Client: A phenylalanine on one of the target's helices lies at this site, with other greasy side chains and a few charged ones nearby. The target is an antibiotic biosynthesis monooxygenase from Sinimarinibacterium flocculans, and the binder is a nanobody.

Target sequence: MTTRDYIEWAPFRVRSGVSEAQLLASSAALQEQFVARQAGFRTRELLRSADGQWVDLVRWDSREAAETAMAAVGTSAACQAYFVLLEPSDAAGGVVLFEPVAVYA

Starting nanobody: QVQLVESGGGLVQAGGSLRLSCAASGSSIFLYAVGWYRQAPGKQRELVAAINVYFNTKYADSVKGRFTISRDNAKNTVYLQMNSLKPGDTAVYYCNLRRGTPLGEEEYWGQGTQVTVSS

Co-folded model of the target and the binder:
Amino acid sequence: MTTRDYIEWAPFRVRSGVSEAQLLASSAALQEQFVARQAGFRTRELLRSADGQWVDLVRWDSREAAETAMAAVGTSAACQAYFVLLEPSDAAGGVVLFEPVAVYA
Amino acid sequence: QVQLVESGGGLVQAGGSLRLSCAASGSSIFLYAVGWYRQAPGKQRELVAAINVYFNTKYADSVKGRFTISRDNAKNTVYLQMNSLKPGDTAVYYCNLRRGTPLGEEEYWGQGTQVTVSS
Repeated sequence: MTTRDYIEWAPFRVRSGVSEAQLLASSAALQEQFVARQAGFRTRELLRSADGQWVDLVRWDSREAAETAMAAVGTSAACQAYFVLLEPSDAAGGVVLFEPVAVYA
Repeated sequence: QVQLVESGGGLVQAGGSLRLSCAASGSSIFLYAVGWYRQAPGKQRELVAAINVYFNTKYADSVKGRFTISRDNAKNTVYLQMNSLKPGDTAVYYCNLRRGTPLGEEEYWGQGTQVTVSS
């Protein structure tokens, strides 16, 4: 209860011609080879909306953990292999970090 | 307060190269899509190159194959490598950070750096 999670909200769409199976295989490799190895990693969920919007939802044990991981993505071959499957976005979408303010059960 | 400082501009001979840098402070660039724009005298500002949070890039047709945008999230800095420069590349070059939020877009501009290519 005293440890704050920080939530990474990373929206994207999949590039034309990439199958869901291709995305999921690369996502699993990304998880094993990069995300799970980052200090402070808690959980990761890959979400999809009915209209084809995807979100990587990642929980970190601190803001610093999330920031450190995001600063390191440029040096990860697994991250690059995943990113090339994503539709390029000019400026509209972006990664947002959230702090949970209240939790209801 | 987000601040962007461009550097690396100057005078160069046609065929030469320059590397522009954009150092950000007050926020982390890994949250933003980043762009380089340019504006020549008497012309409208135009996109030159962009790189998003997932490292996907986009270039104006006039610079493809000659210019390369990159980002170094750890150093909070974006670069534009400009090779095979032509007199038509003469302009003020601006760095731009942009992202969408539920409340609208956030956008920040640098002050610009002059690039002059002599024939």

Consultant: Every structure and binding effect here comes from a model, with nothing measured. Numbering is sequential along each chain, not by an antibody scheme. That phenylalanine is target F83, contacted by the binder's CDR2. Each mutant is built on and compared with the working design, the best so far.

Client: What does F30V+V53L do? Binder F30, in CDR1, rests on target E67 and M70, and V53, in CDR2, on target V95.

Consultant: Predicted binding is reduced. V30 keeps only M70, while L53 still meets V95. The binder shifts, and its Y54 loses target P11, F12 and L86. Reshaping either side chain may unseat CDR2.

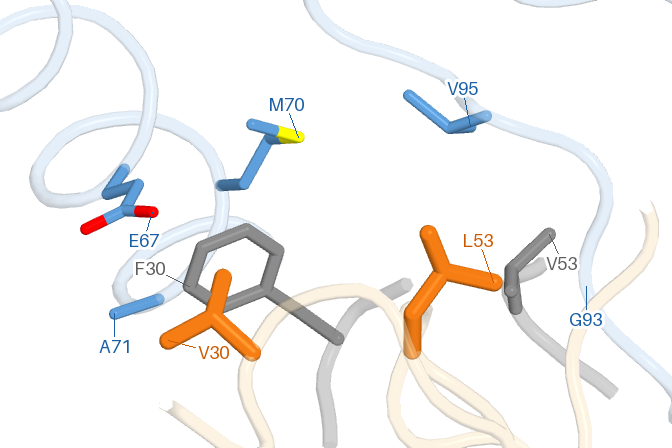
F30V+V53L near target E67, M70 and V95, with old side chains gray, new ones orange and target residues blue. Only one of the repeated predictions is pictured each time, with dashes for its possible hydrogen bonds; the text goes by what most predictions agree on, which may be fewer bonds.

Client: And N52Y+Y54F, both in CDR2? N52 hydrogen-bonds to the target's S89 backbone. Y54 bonds to the P11 backbone and lies against F12, F83 and L86.

Consultant: That is a large predicted loss, with no reliable placement of the binder. A bulky ring at 52 might crowd the target loop, or the missing hydroxyl at 54 might matter.

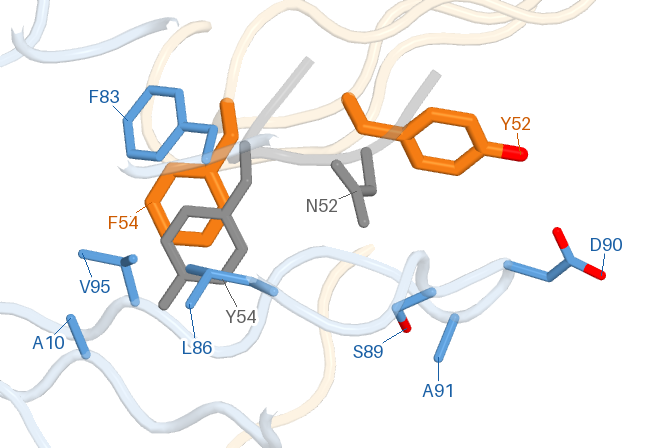
N52Y+Y54F with target F83, L86, S89 and D90.

Client: How about N56H+G100R? N56, in CDR2, sits against target P88. G100, in CDR3, makes backbone hydrogen bonds with target A91 and A92.

Consultant: The modelled interaction gets stronger, so this becomes the working design. H56 bonds to the target backbone at F83 and L86 and contacts L86 and P88. R100 only grazes the alanines, and binder V53 loosens from V95. Histidine's polar ring looks the likelier contributor, though it isn't tested alone.

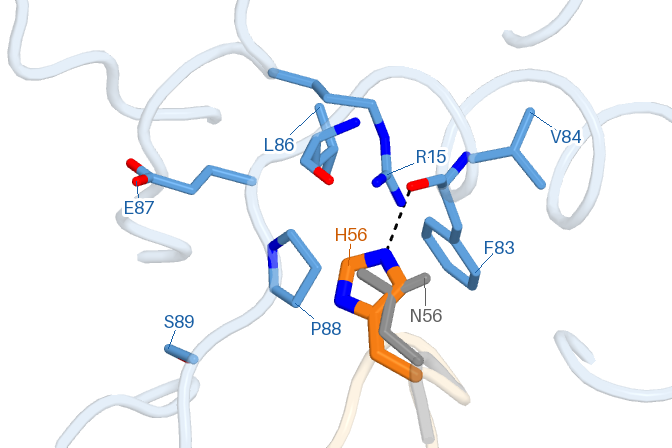
N56H with target F83, L86 and P88.

Client: What of N52Y+V53I+P102D? N52 bonds to the target's S89 backbone, V53 brushes F83 and V95, and P102, in CDR3, brushes V96.

Consultant: It is far inferior by the score, and no dependable pose emerges. N52Y is common to both mutants that behave this way so far, which casts suspicion on it without isolating it.

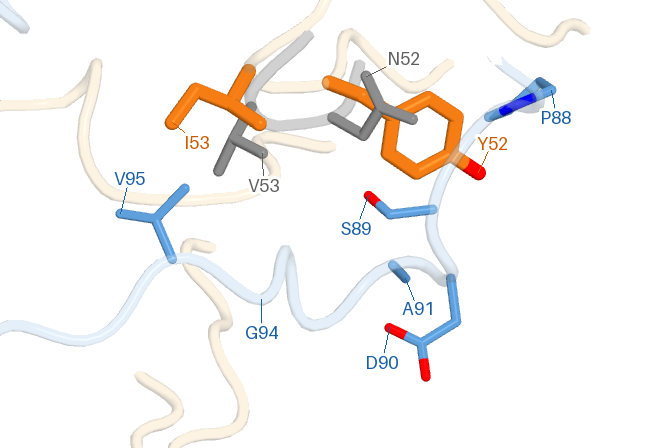
N52Y+V53I with target P88, S89, D90 and V95.

Client: Take L31Y+A33T+R100A. In CDR1, L31 lies on target V95 and L97, and A33 skims D90 and A91. R100 skims A91 and A92.

Consultant: This is expected to enhance affinity, and all three are carried forward. Y31 hydrogen-bonds to target E67 and rests on M70, while T33 and A100 make only faint contact. Tyrosine plausibly suits a carboxylate beside a methionine, but the credit can't be divided.

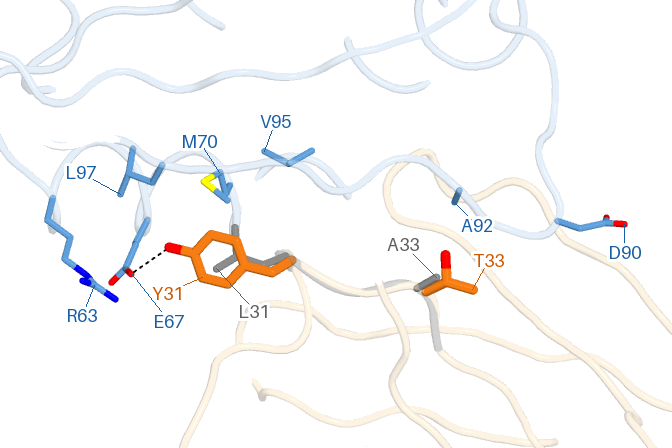
L31Y+A33T with target E67, M70, D90, V95 and L97.

Client: What happens with F30R+F55Y? F30 covers target E67, M70 and A71. F55, in CDR2, covers V73, G74 and F83.

Consultant: The modelled interaction gets much weaker, and the binder's position becomes uncertain. Both changes bring polar groups to largely nonpolar patches, which may cost more than arginine could recover from E67.

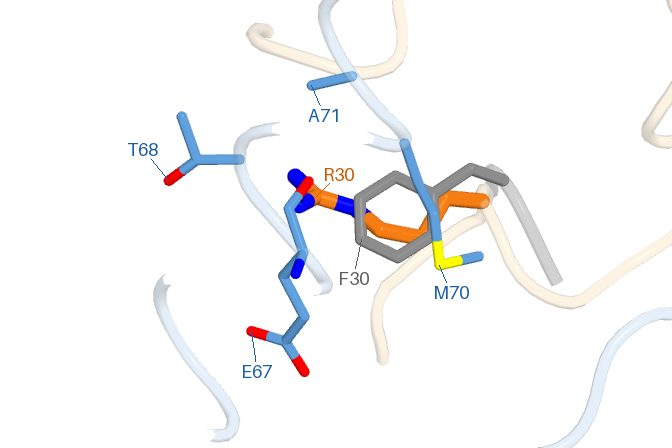
F30R with target E67, M70 and A71.

Client: And V53I alone? The valine lightly touches target F83, A92, G93 and V95.

Consultant: Predicted binding is essentially unchanged, so valine stays. I53 settles against V95, but framework residue N73 loses its hydrogen bond to the target's M70 backbone. The two effects may cancel.

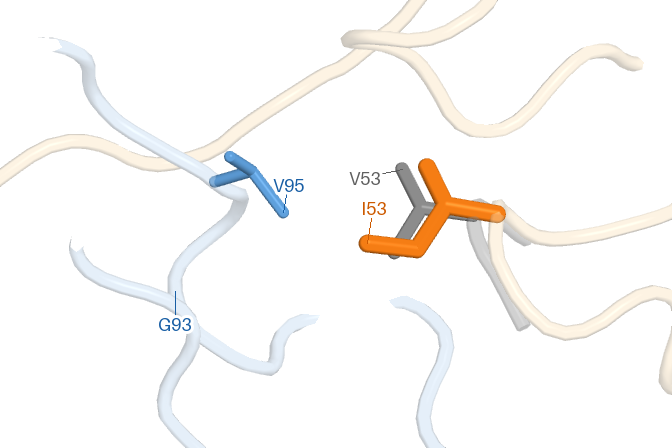
V53I with target G93 and V95.

Client: What about F55L, where the ring spans target V73, G74 and F83?

Consultant: It is expected to reduce affinity. Leucine holds only F83. New hydrogen bonds appear from binder Y31 and R99 to the target's V95 backbone, and from Y54 to the A10 backbone, without making up the difference. The patch seems to need a broad, flat ring.

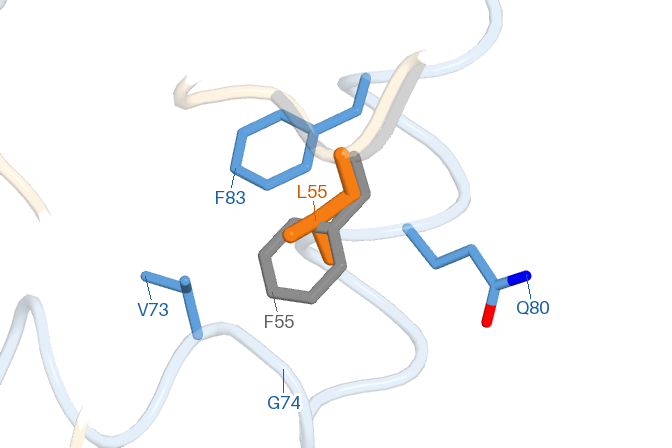
F55L with target V73, G74, Q80 and F83.

Client: How does S28H fare? This CDR1 serine has no lasting contact with the target.

Consultant: It gives a predicted gain and joins the working design. H28 itself just grazes target E67, but in CDR3, T101 now meets target G94 and P102 meets W9. The benefit may be indirect, through how the loops settle.

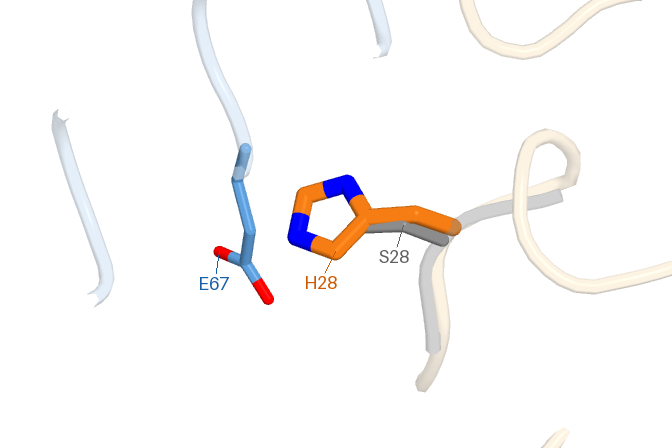
S28H with target E67.

Client: Consider F30Y+Y31S+Y54F. F30 covers target E67, M70 and A71. Y31 bonds to E67 and rests on M70 and L97. Y54 bonds to the P11 backbone amid F12, F83 and L86.

Consultant: Predicted binding is greatly reduced. Y30 bonds to E67 but gives up A71, and S31 touches only V95. F54 keeps its nonpolar neighbors but, lacking a hydroxyl, loses the P11 bond. Removing two tyrosines probably outweighs adding one.

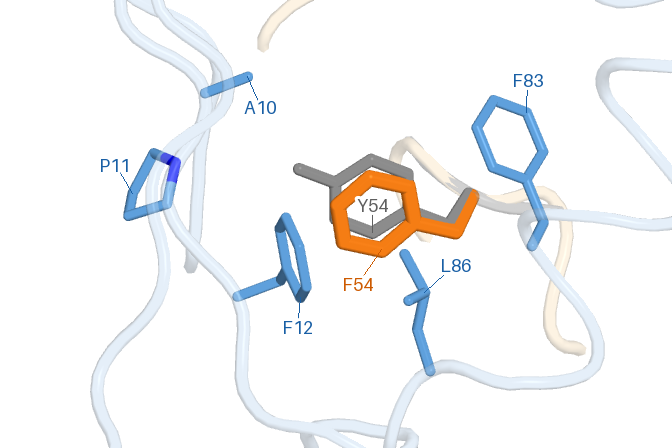
Y54F with target P11, F12, F83 and L86.

Client: And F30S+V53I+Y54E? F30 and Y54 have those same partners, and V53 brushes target F83 and G93.

Consultant: The predicted loss is large, with no trustworthy pose. V53I was neutral earlier, so the two missing rings are the likelier cause. Glutamate would also put a charge among greasy target residues.

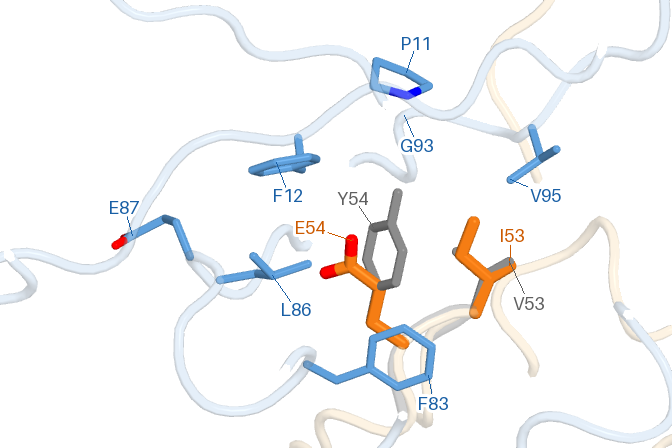
V53I+Y54E, laid onto the earlier design's pose, with target P11, F12, F83, L86 and V95.

Client: What does Y31D do to the position that bonds to target E67 and rests on M70 and L97?

Consultant: By the score, it is far inferior. D31 contacts only V95. Binder H28 picks up a bond to E67, but T101 and P102 lose target G94 and W9. Aspartate lacks the ring and may be repelled by E67. As a lone change, it shows how much the prediction depends on Y31.

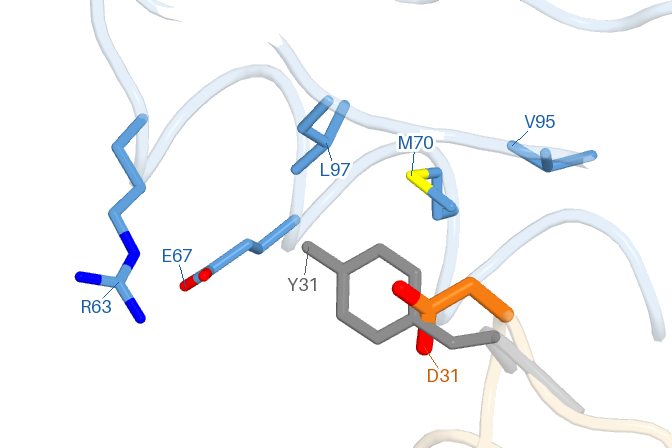
Y31D with target E67, M70, V95 and L97.

Client: How about Y54Q+H56Y? Y54 engages target P11, F12, F83 and L86. H56 bonds to the F83 and L86 backbone and touches L86 and P88.

Consultant: The pair is expected to reduce affinity sharply. Y56 keeps the backbone bonds and adds one to target R15, and binder H28 bonds to E67. However, Q54 retains only F83, binder F55 loses V73 and F83, and N73 loses its M70 bond. CDR2 appears to sit less snugly.

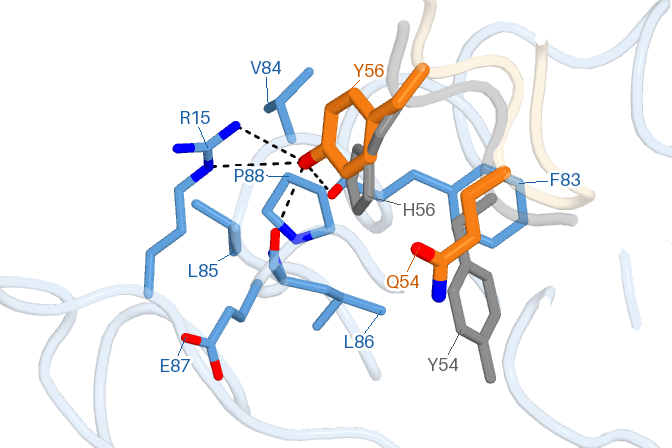
Y54Q+H56Y with target R15, F83, L86 and P88.

Client: What of N52T+F55R+R99M? N52 now only skims target P88 and S89. F55 covers V73, G74, Q80 and F83, and R99, in CDR3, skims A92 and V95.

Consultant: The modelled interaction gets far weaker, and the binder finds no convincing position. Trading the ring at 55 for a charge is the natural suspect, since even leucine falls short there, but the other changes may contribute.

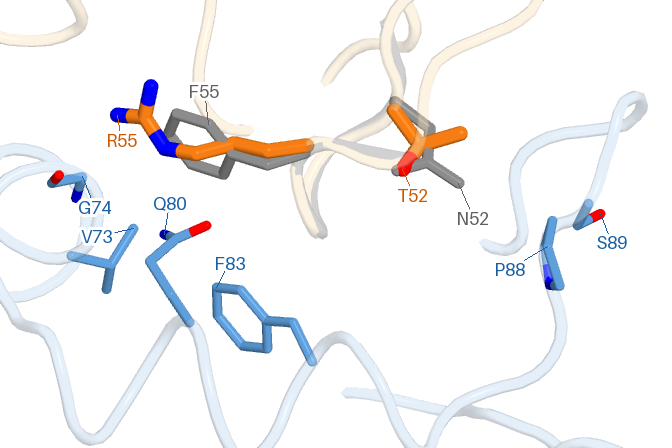
N52T+F55R, laid onto the earlier design's pose, with target V73, G74, Q80, F83 and S89.

Client: And F30I, replacing the ring on target E67, M70 and A71?

Consultant: That brings a predicted loss. Isoleucine touches the same three residues, so the contacts don't explain it. A flat ring may simply fit this helix better than a branched chain.

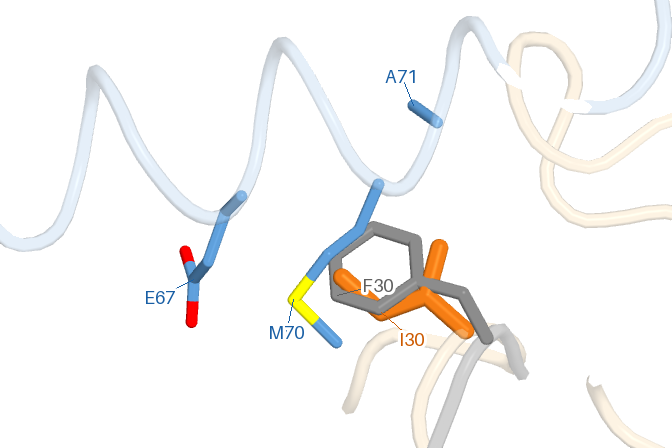
F30I with target E67, M70 and A71.

Client: What happens with H56Y+R98S? H56 engages target F83, L86 and P88, while R98, in CDR3, just brushes A92.

Consultant: Predicted binding is much reduced. Y56 contacts more of the target, adding R15 and V84, while S98 has no stable contact. Binder K58 loses its salt bridge to D90, and N73 its M70 bond, which also goes in the other H56Y mutant. The larger ring may displace the binder, or R98 may support its loops.

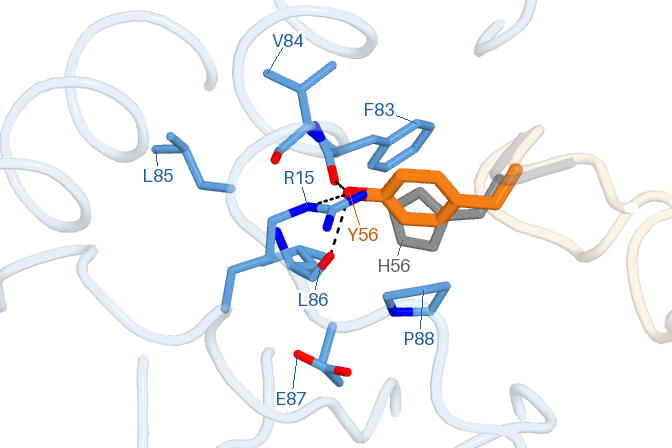
H56Y with target R15, F83, V84, L86 and P88.

Client: How does F30Y+Y31G+R98K fare? F30 covers target E67, M70 and A71, Y31 engages E67, M70 and L97, and R98 brushes A92.

Consultant: It is inferior by the score. Y30 bonds to E67 but loses A71, G31 makes a backbone bond with V95, and K98 stays off the target. Binder V53, R99 and L103 gain contact with target V95, G94 and F98, respectively, apparently too little to replace the ring at 31.

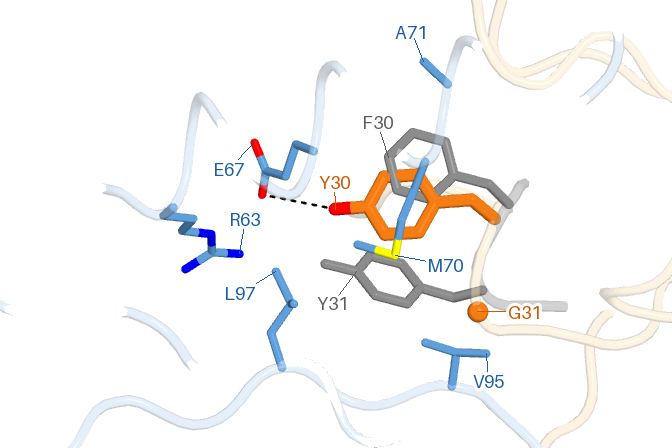
F30Y+Y31G with target E67, M70, A71, V95 and L97.

Client: Which design comes out best overall?

Consultant: The one carrying S28H+L31Y+A33T+N56H+G100A. Its predicted binding is greatly improved over the start, and its interface is modelled with confidence.

Final nanobody: QVQLVESGGGLVQAGGSLRLSCAASGSHIFYYTVGWYRQAPGKQRELVAAINVYFHTKYADSVKGRFTISRDNAKNTVYLQMNSLKPGDTAVYYCNLRRATPLGEEEYWGQGTQVTVSS

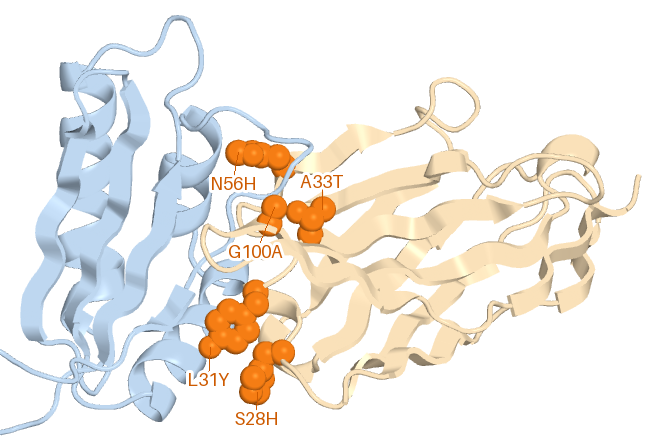
The whole final complex, with the target pale blue, the binder pale orange and side chains that differ from the start as orange spheres.

Client: So what does this target want from a binder?

Consultant: The predictions favor aromatic rings on two patches. Around target E67 and M70, they prefer phenylalanine at binder position 30 and tyrosine at 31, whose hydroxyl can bond to the glutamate. Around target F83, they favor tyrosine at 54 to reach the P11 backbone, phenylalanine at 55 to span V73 to F83, and histidine at 56 for backbone bonds.

Histidine at 28 helps, perhaps indirectly. Binder K58 pairs with target D90, N73 bonds to the M70 backbone, and T101 and P102 meet G94, V96 and W9. Position 53 accepts valine or isoleucine.

The predictions argue against smaller or charged replacements at 30, 31, 54 and 55. Tyrosine at 52 or 56 also looks risky, though those changes, like several at the ring positions, appear only in combination. Extra contacts at one spot don't ensure a predicted gain when others slip away.